Client: What is the starting design, and how does it sit on its target?

Consultant: It is a nanobody against an Immunity protein 30 domain-containing protein from Gammaproteobacteria. All structures and outcomes here come from calculation, not from experiment.

Target sequence: MSLISELKKYSKLKSEADMKCFSDIVRKMAASKNNRYISVILLYLDDESEHIDLMNVLIGMAESFNSVDYVQCVLDNIEALNKFAPDWLEHITYRITNSEDYSNTYKALLKTHPNSDAIRRFLINFSKANPEKNTVIKSIVEDDNLRSLCRRPHL

Starting nanobody, numbered sequentially along the chain: EVQLVESGGGLVQPGGSLRLSCAASGRTSRILRMGWFRQAPGQEREFVALILWSNGITDYSDSAKGRFTISRDNAKNTVYLQMNSLKPEDTGVYFCAAYVLASGSTSYWGQGTQVTVSS

Co-folded model of the target and the binder:
Amino acid sequence: MSLISELKKYSKLKSEADMKCFSDIVRKMAASKNNRYISVILLYLDDESEHIDLMNVLIGMAESFNSVDYVQCVLDNIEALNKFAPDWLEHITYRITNSEDYSNTYKALLKTHPNSDAIRRFLINFSKANPEKNTVIKSIVEDDNLRSLCRRPHL
Amino acid sequence: EVQLVESGGGLVQPGGSLRLSCAASGRTSRILRMGWFRQAPGQEREFVALILWSNGITDYSDSAKGRFTISRDNAKNTVYLQMNSLKPEDTGVYFCAAYVLASGSTSYWGQGTQVTVSS
């Protein structure tokens, strides 16, 4: 039985035993270093779950992958996450902005992402909700010389 | 629903210290992060410090770095702001904020506590 099928078997989280099995399988997915599991893990994030500790395990295990692969998967799944787990997406974005490595990676991958317009709109809304991140978000979305809004004043 | 109550504000001389507290009550199990913002008269509210609830990672504004320390007591659902080496430009109303996992990305705010730094 694949790890993906096993994870689904316990995903209803009906008991402490189910939560333990689910968590153990997520840790096995992360330990395998197989990048296909990053999206699987992220898409189990659930805004309605009462199991906040388990949701944090999902995030921690996704973050255990190489930073480029992790951030790429966040960007690739932004519309699905925004539809099904918008609050967790906001939170993982907050965590990304707390890391210079993740922020720089996000900026680099955003430049050529096929969904870059939707991601930029998400980031604008994110910065409105999190004004302390305005400088980091401005840096991530900045394309002044190629896509500039208005010319910056000389002073 | 989360309610936030700040305390610890007051009048202090430049170079002095204050410790702010913010107690969260209500449905606190879904708090993801808490922090402090401040607002001087005629100014927009500005970020001071924030702490992620699950792992304790902190973030500070440039003006707060090296002078202010945010900390938490998870058992009391309380966040603290230790403010040292206070300056007149630190004067303002300090608001506690909590980001809570809820449909629509909801933030809760306290009523604020006044901090006045003057000689």
């Amino acid at each position: 039985m694949s790890l993906i099928s096993e994870l689904k078997k316990y995903s209803k989280l009906k008991s402490e035993a189910d939560m333990k099995c689910f968590s153990d399988i997520v840790r096995k997915m992360a330990a395998s270093k197989n990048n296909r599991y990053i999206s699987v893990i992220l898409l189990y994030l659930d805004d309605e779950s009462e199991h906040i500790d388990l949701m944090n395990v999902l995030i921690g295990m996704a973050e255990s992958f190489n930073s480029v692969d992790y951030v790429q998967c966040v960007l690739d799944n932004i519309e699905a996450l925004n539809k099904f787990a918008p609050d967790w997406l906001e939170h993982i974005t907050y965590r990304i902005t707390n890391s210079e490595d993740y922020s720089n990676t996000y900026k680099a991958l955003l430049k050529t992402h096929p969904n870059s317009d939707a991601i930029r709109r998400f980031l604008i809304n994110f910065s409105k909700a999190n004004p302390e991140k305005n400088t980091v978000i401005k840096s991530i979305v900045e394309d002044d010389n190629l896509r500039s809004l208005c010319r910056r004043p000389h002073l | 629903e989360v309610q936030l109550v700040e305390s610890g504000g007051g009048l202090v001389q430049p170079g002095g210290s204050l410790r702010l507290s913010c107690a969260a009550s209500g449905r606190t199990s879904r708090i993801l992060r808490m922090g402090w913002f401040r607002q001087a008269p005629g100014q927009e509210r500005e970020f001071v410090a924030l702490i992620l609830w699950s792992n304790g990672i902190t973030d500070y504004s440039d003006s707060a770095k090296g002078r202010f320390t945010i900390s938490r007591d998870n058992a009391k659902n309380t966040v603290y702001l230790q403010m040292n080496s206070l300056k007149p430009e630190d004067t303002g109303v300090y608001f506690c904020a909590a980001y809570v996992l809820a449909s629509g990305s909801t933030s809760y705010w306290g009523q604020g506590t006044q901090v006045t730094v003057s000689s």

The site is largely helical, with an acidic loop at D47 to E50. The nanobody's CDR1 reaches that loop and the target's W88, E90 and H91. CDR2 lies against the target's Y94, while CDR3 gathers around its D87. This design is the first template for our swaps.

Client: What does S to R at position 103 do? That CDR3 serine only grazes the target's D87.

Consultant: It is predicted to diminish binding. The arginine forms a salt bridge with the target's E48, so the contacts alone don't explain the loss. The template stays.

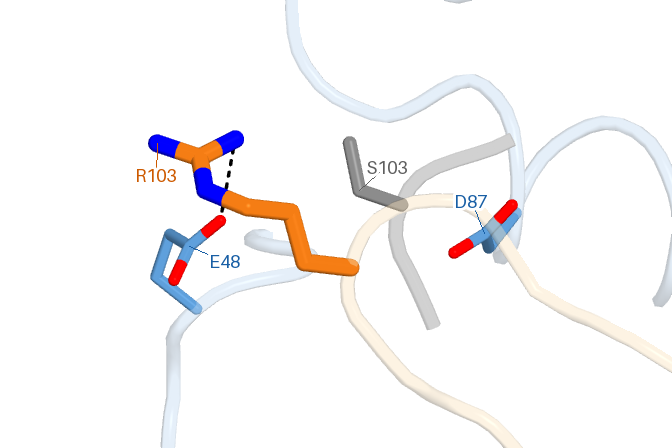
S to R at position 103 near the target's E48 and D87, with the old side chain gray, the new one orange and target residues blue. In every panel, a dashed line is a polar contact in that particular model; the text follows the consensus of the predictions, so the two can differ.

Client: And A to S at position 102? The alanine's backbone hydrogen-bonds to the target's D87.

Consultant: Predicted binding is essentially unchanged, and the swap is not kept. Serine makes the same backbone bond, which probably needs neither side chain in particular.

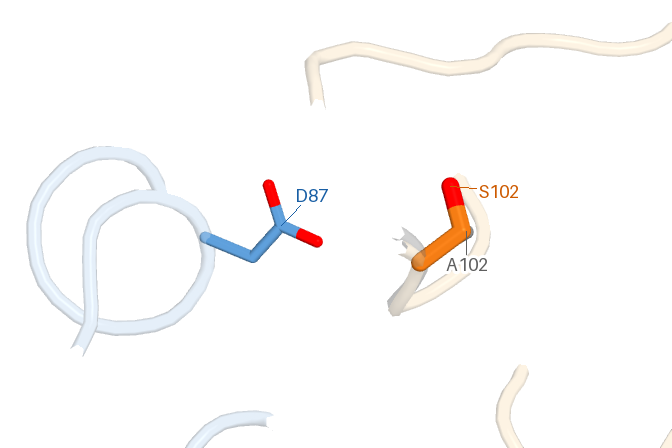
A to S at position 102, with the target's D87.

Client: In CDR1, L32 rests against the target's W88 and H91. What about L to V at position 32?

Consultant: The calculation strongly disfavors it and finds no reliable binding mode. Valine is shorter and branches nearer the backbone, so it may not reach those rings.

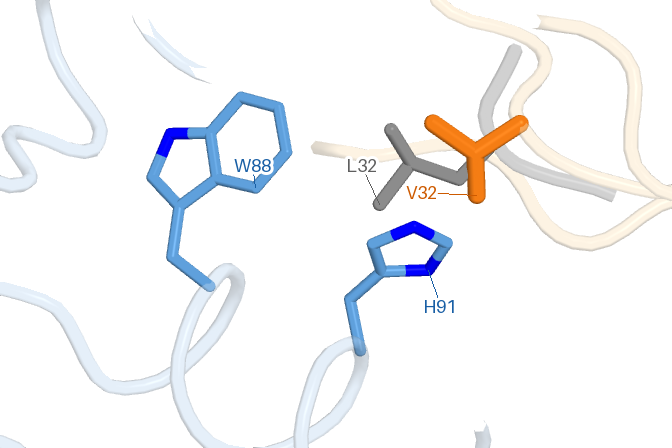
L to V at position 32, with the target's W88 and H91.

Client: How does N to Y at position 55 fare? This CDR2 asparagine just brushes the target's R95.

Consultant: That swap is predicted to diminish binding sharply. The mutant has no dependable placement to inspect, but a bulky ring may not fit where the small polar residue sits.

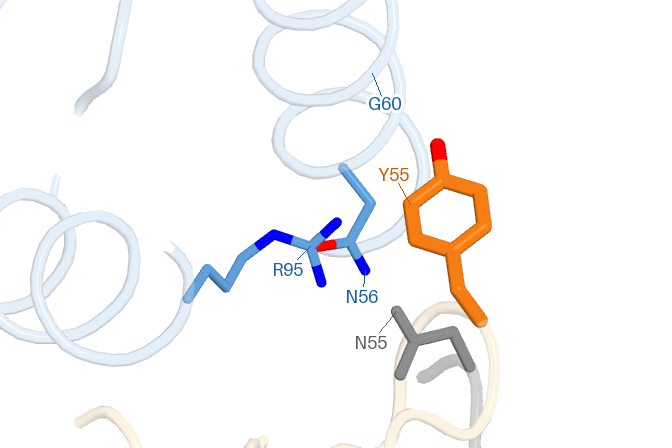
N to Y at position 55, with the target's N56, G60 and R95.

Client: Suppose we combine L to F at position 52 with S to V at position 54. The leucine lies on the target's Y94, and the serine on its N56.

Consultant: The pair is heavily disfavored by the calculation, and the complex becomes uncertain. One swap adds bulk and the other removes a hydroxyl, but this mutant alone cannot tell us which matters.

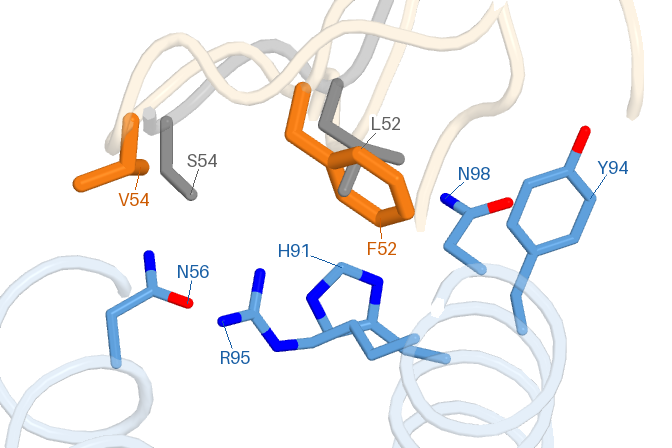
L to F at position 52 and S to V at position 54, with the target's N56, H91, Y94, R95 and N98.

Client: L101 in CDR3 presses against the target's D87 and W88. What happens with L to G at position 101?

Consultant: Predicted binding falls steeply, with no trustworthy arrangement of the two proteins. Glycine probably leaves the tryptophan without a nonpolar partner, and it may loosen the loop too.

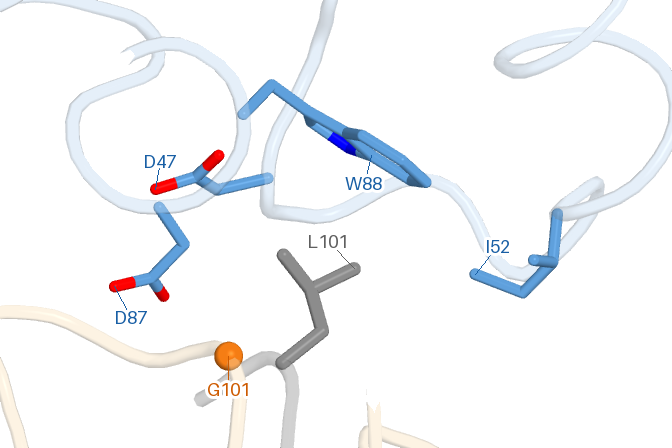
L to G at position 101, with the target's D47, I52, D87 and W88.

Client: What about R to K at position 30 together with G to N at position 104? The arginine hydrogen-bonds to the target's backbone at D47 and S49, and the glycine hardly meets its D87.

Consultant: This mutant is disfavored by the calculation. The lysine only skims the target's D47, E48, S49 and I52, and the asparagine finds no lasting partner. Losing the bonds made by arginine's broad guanidinium group could explain it, though the two swaps aren't separated.

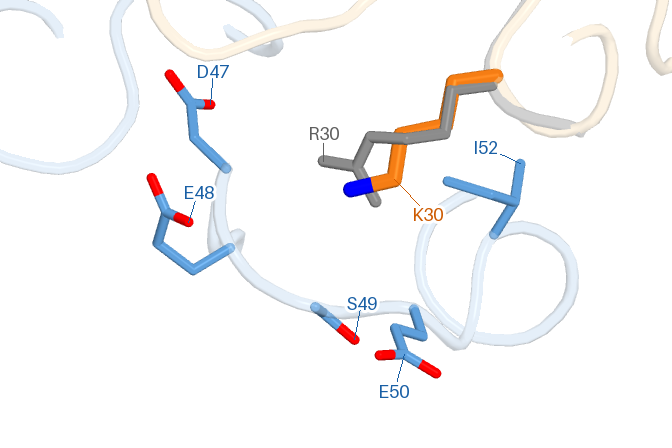
R to K at position 30, with the target's D47, E48, S49, E50 and I52.

Client: And R to K at position 33? That CDR1 arginine forms a salt bridge with the target's E90, hydrogen-bonds to its H91 and N130, and leans on its Y94.

Consultant: A large drop in binding is predicted, and no convincing complex emerges. Lysine keeps the charge, so the site probably needs arginine's flat shape and its ability to donate hydrogen bonds in several directions.

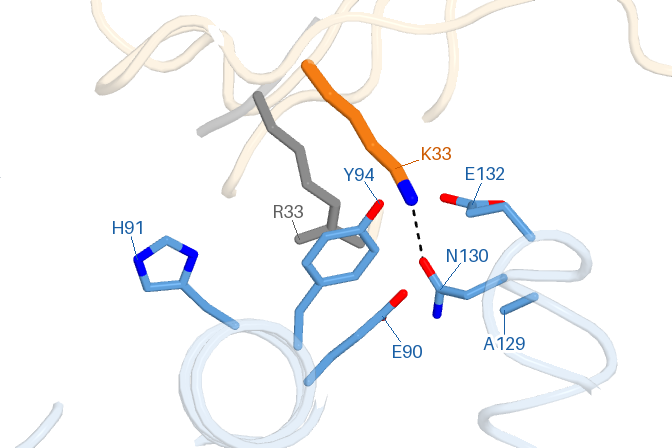
R to K at position 33, with the target's E90, H91, Y94, A129, N130 and E132.

Client: Returning to the leucine against the target's D87 and W88, how does L to S at position 101 do?

Consultant: It is strongly disfavored by the calculation, again without a reliable placement. Serine is less flexible than glycine yet also fares badly, which suggests that the missing nonpolar surface is the problem.

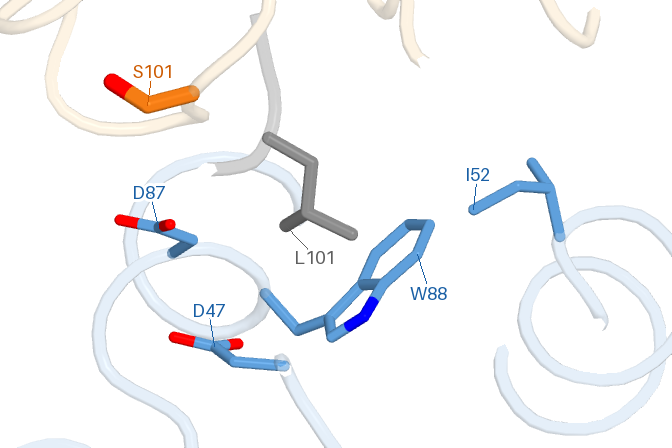
L to S at position 101, with the target's D47, I52, D87 and W88.

Client: L50 in CDR2 sits against the target's Y94. What does L to F at position 50 give?

Consultant: The swap is predicted to diminish binding greatly, and the model cannot settle on a position for the nanobody. The space beside the tyrosine may be too tight for a rigid ring. We still have the original template.

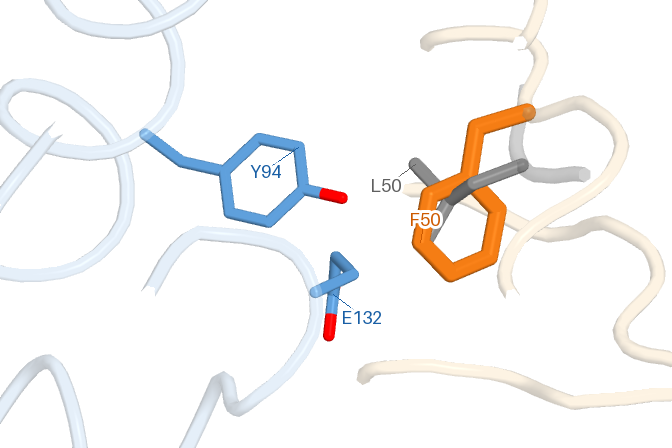
L to F at position 50, with the target's Y94 and E132.

Client: What about L to F at position 52 by itself, replacing the other leucine on the target's Y94?

Consultant: This is predicted to boost binding, and it becomes the template. The phenylalanine keeps the target's Y94 and extends over its H91, R95 and N98, apparently covering helix surface that leucine leaves open. The nanobody's R30 also gains a salt bridge with the target's E50. In hindsight, the earlier pair probably suffers from the valine at 54, alone or in combination.

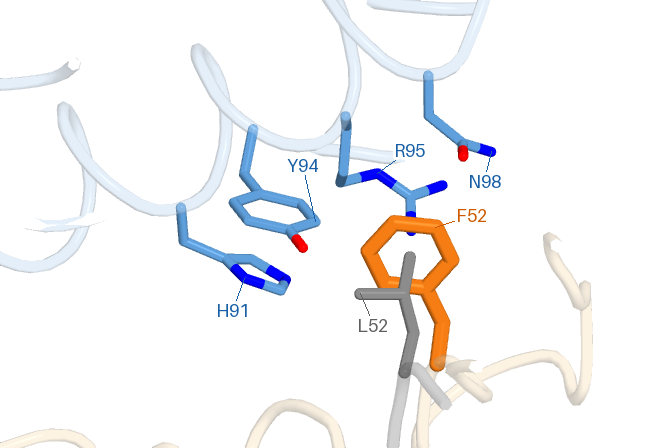
L to F at position 52, with the target's H91, Y94, R95 and N98.

Client: On that template, what does L to V at position 101 do to the leucine's place against the target's D87 and W88?

Consultant: The calculation favors it, so V101 joins F52 in the template. Valine keeps both partners and adds the target's D47. The nanobody's T106 now touches the target's D87, although S105 loses its hydrogen bond there and R30 loses its bridge to the target's E50. Unlike glycine and serine, valine likely retains enough nonpolar bulk, in a compact shape that suits the spot.

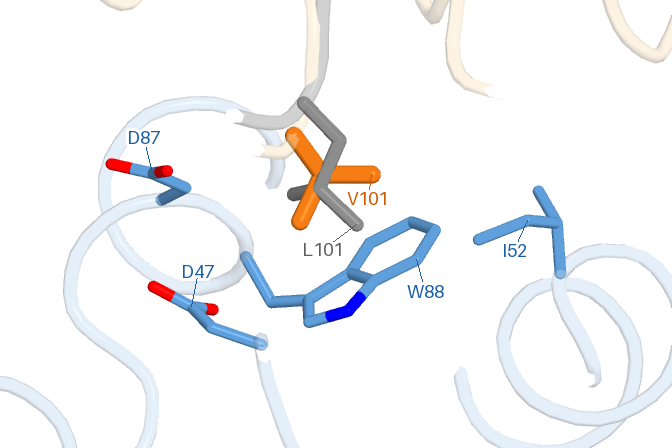
L to V at position 101, with the target's D47, I52, D87 and W88.

Client: Consider R to I at position 30 with T to H at position 106. The arginine holds the target's backbone at D47 and S49 and lies along its I52, while the threonine touches its D87.

Consultant: Together they are predicted to diminish binding severely, leaving no credible complex. Isoleucine cannot make the arginine's hydrogen bonds, but the larger histidine could also be responsible. The template stays.

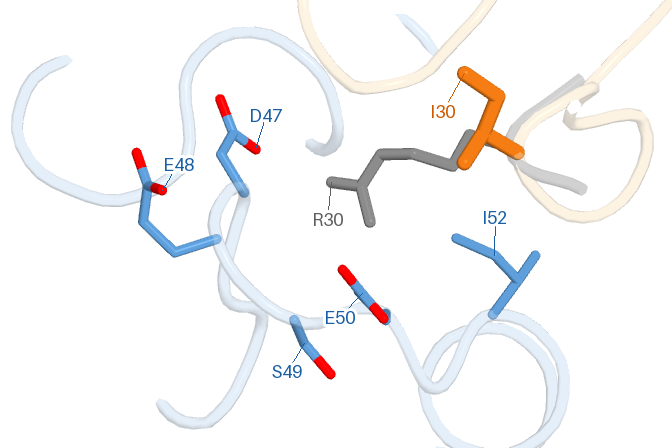
R to I at position 30, with the target's D47, E48, S49, E50 and I52.

Client: How does S to R at position 103 behave on the present template, where the serine lightly touches the target's E48 and D87?

Consultant: Here it leaves predicted binding about level and is not adopted. The arginine lies against the target's E48 and forms a salt bridge with it, and the nanobody's R30 regains the target's E50. However, V101 and T106 lose contact with the target's D87, so gains and losses may cancel.

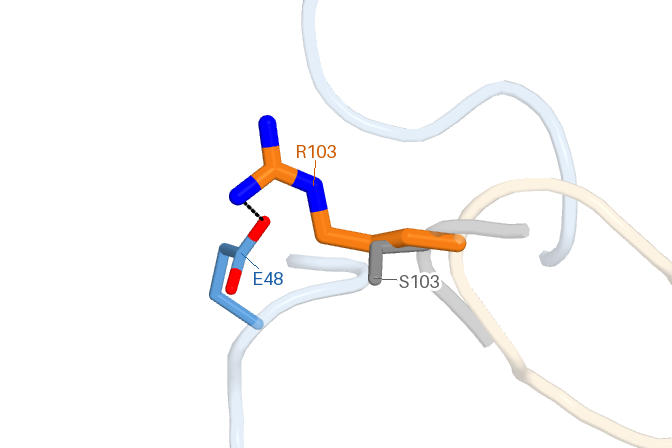
S to R at position 103, with the target's E48.

Client: And N to D at position 55 with A to S at position 102? The asparagine is in faint contact with the target's R95, and the alanine's backbone bonds to its D87.

Consultant: The combination is predicted to boost binding greatly, and both swaps enter the template. The aspartate forms a salt bridge with the target's R95. The serine keeps the backbone bond, while the nanobody's T106 slips off the target's D87. Since the serine alone is neutral on the starting design, the new charge pair is the likelier cause, though the aspartate is never tested alone.

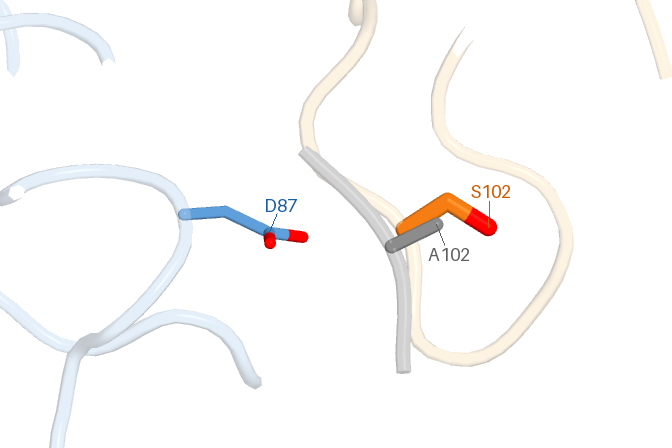
A to S at position 102, with the target's D87.

Client: Which design is best overall?

Consultant: That last mutant, carrying F52, D55, V101 and S102. The calculation favors it far above the start and models its interface with confidence.

Final sequence: EVQLVESGGGLVQPGGSLRLSCAASGRTSRILRMGWFRQAPGQEREFVALIFWSDGITDYSDSAKGRFTISRDNAKNTVYLQMNSLKPEDTGVYFCAAYVVSSGSTSYWGQGTQVTVSS

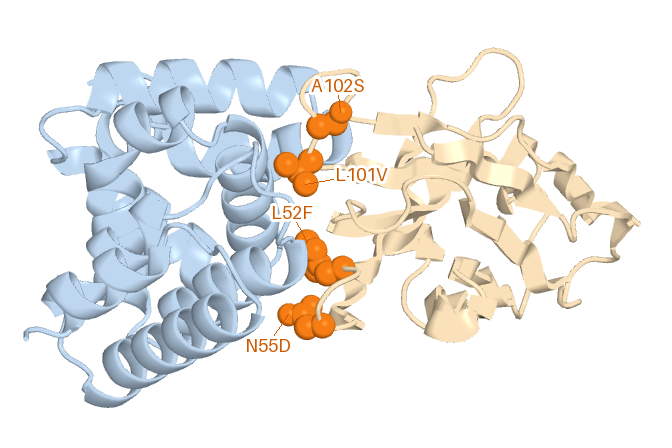
The whole final complex, with the target pale blue, the nanobody pale orange and the side chains that differ from the start as orange spheres.

Client: So what does this target want from a binder?

Consultant: The predictions favor arginine at binder position 33, engaging the target's E90, H91, Y94 and N130, and probably at 30, against the acidic loop. Along the helix bearing the target's W88, H91 and Y94, they favor closely fitted nonpolar side chains: leucine at 32 and 50, phenylalanine at 52 and valine at 101. Aspartate at 55 appears to suit the target's R95, and the binder's D59 pairs with its K133. Position 102 offers its backbone to the target's D87 and accepts alanine or serine.

The predictions argue against lysine at 33, valine at 32, phenylalanine at 50, tyrosine at 55, glycine or serine at 101, and probably valine at 54. Arginine at 103 brings no predicted benefit despite its salt bridge, so an added charge pair has to be judged with the rest of the interface.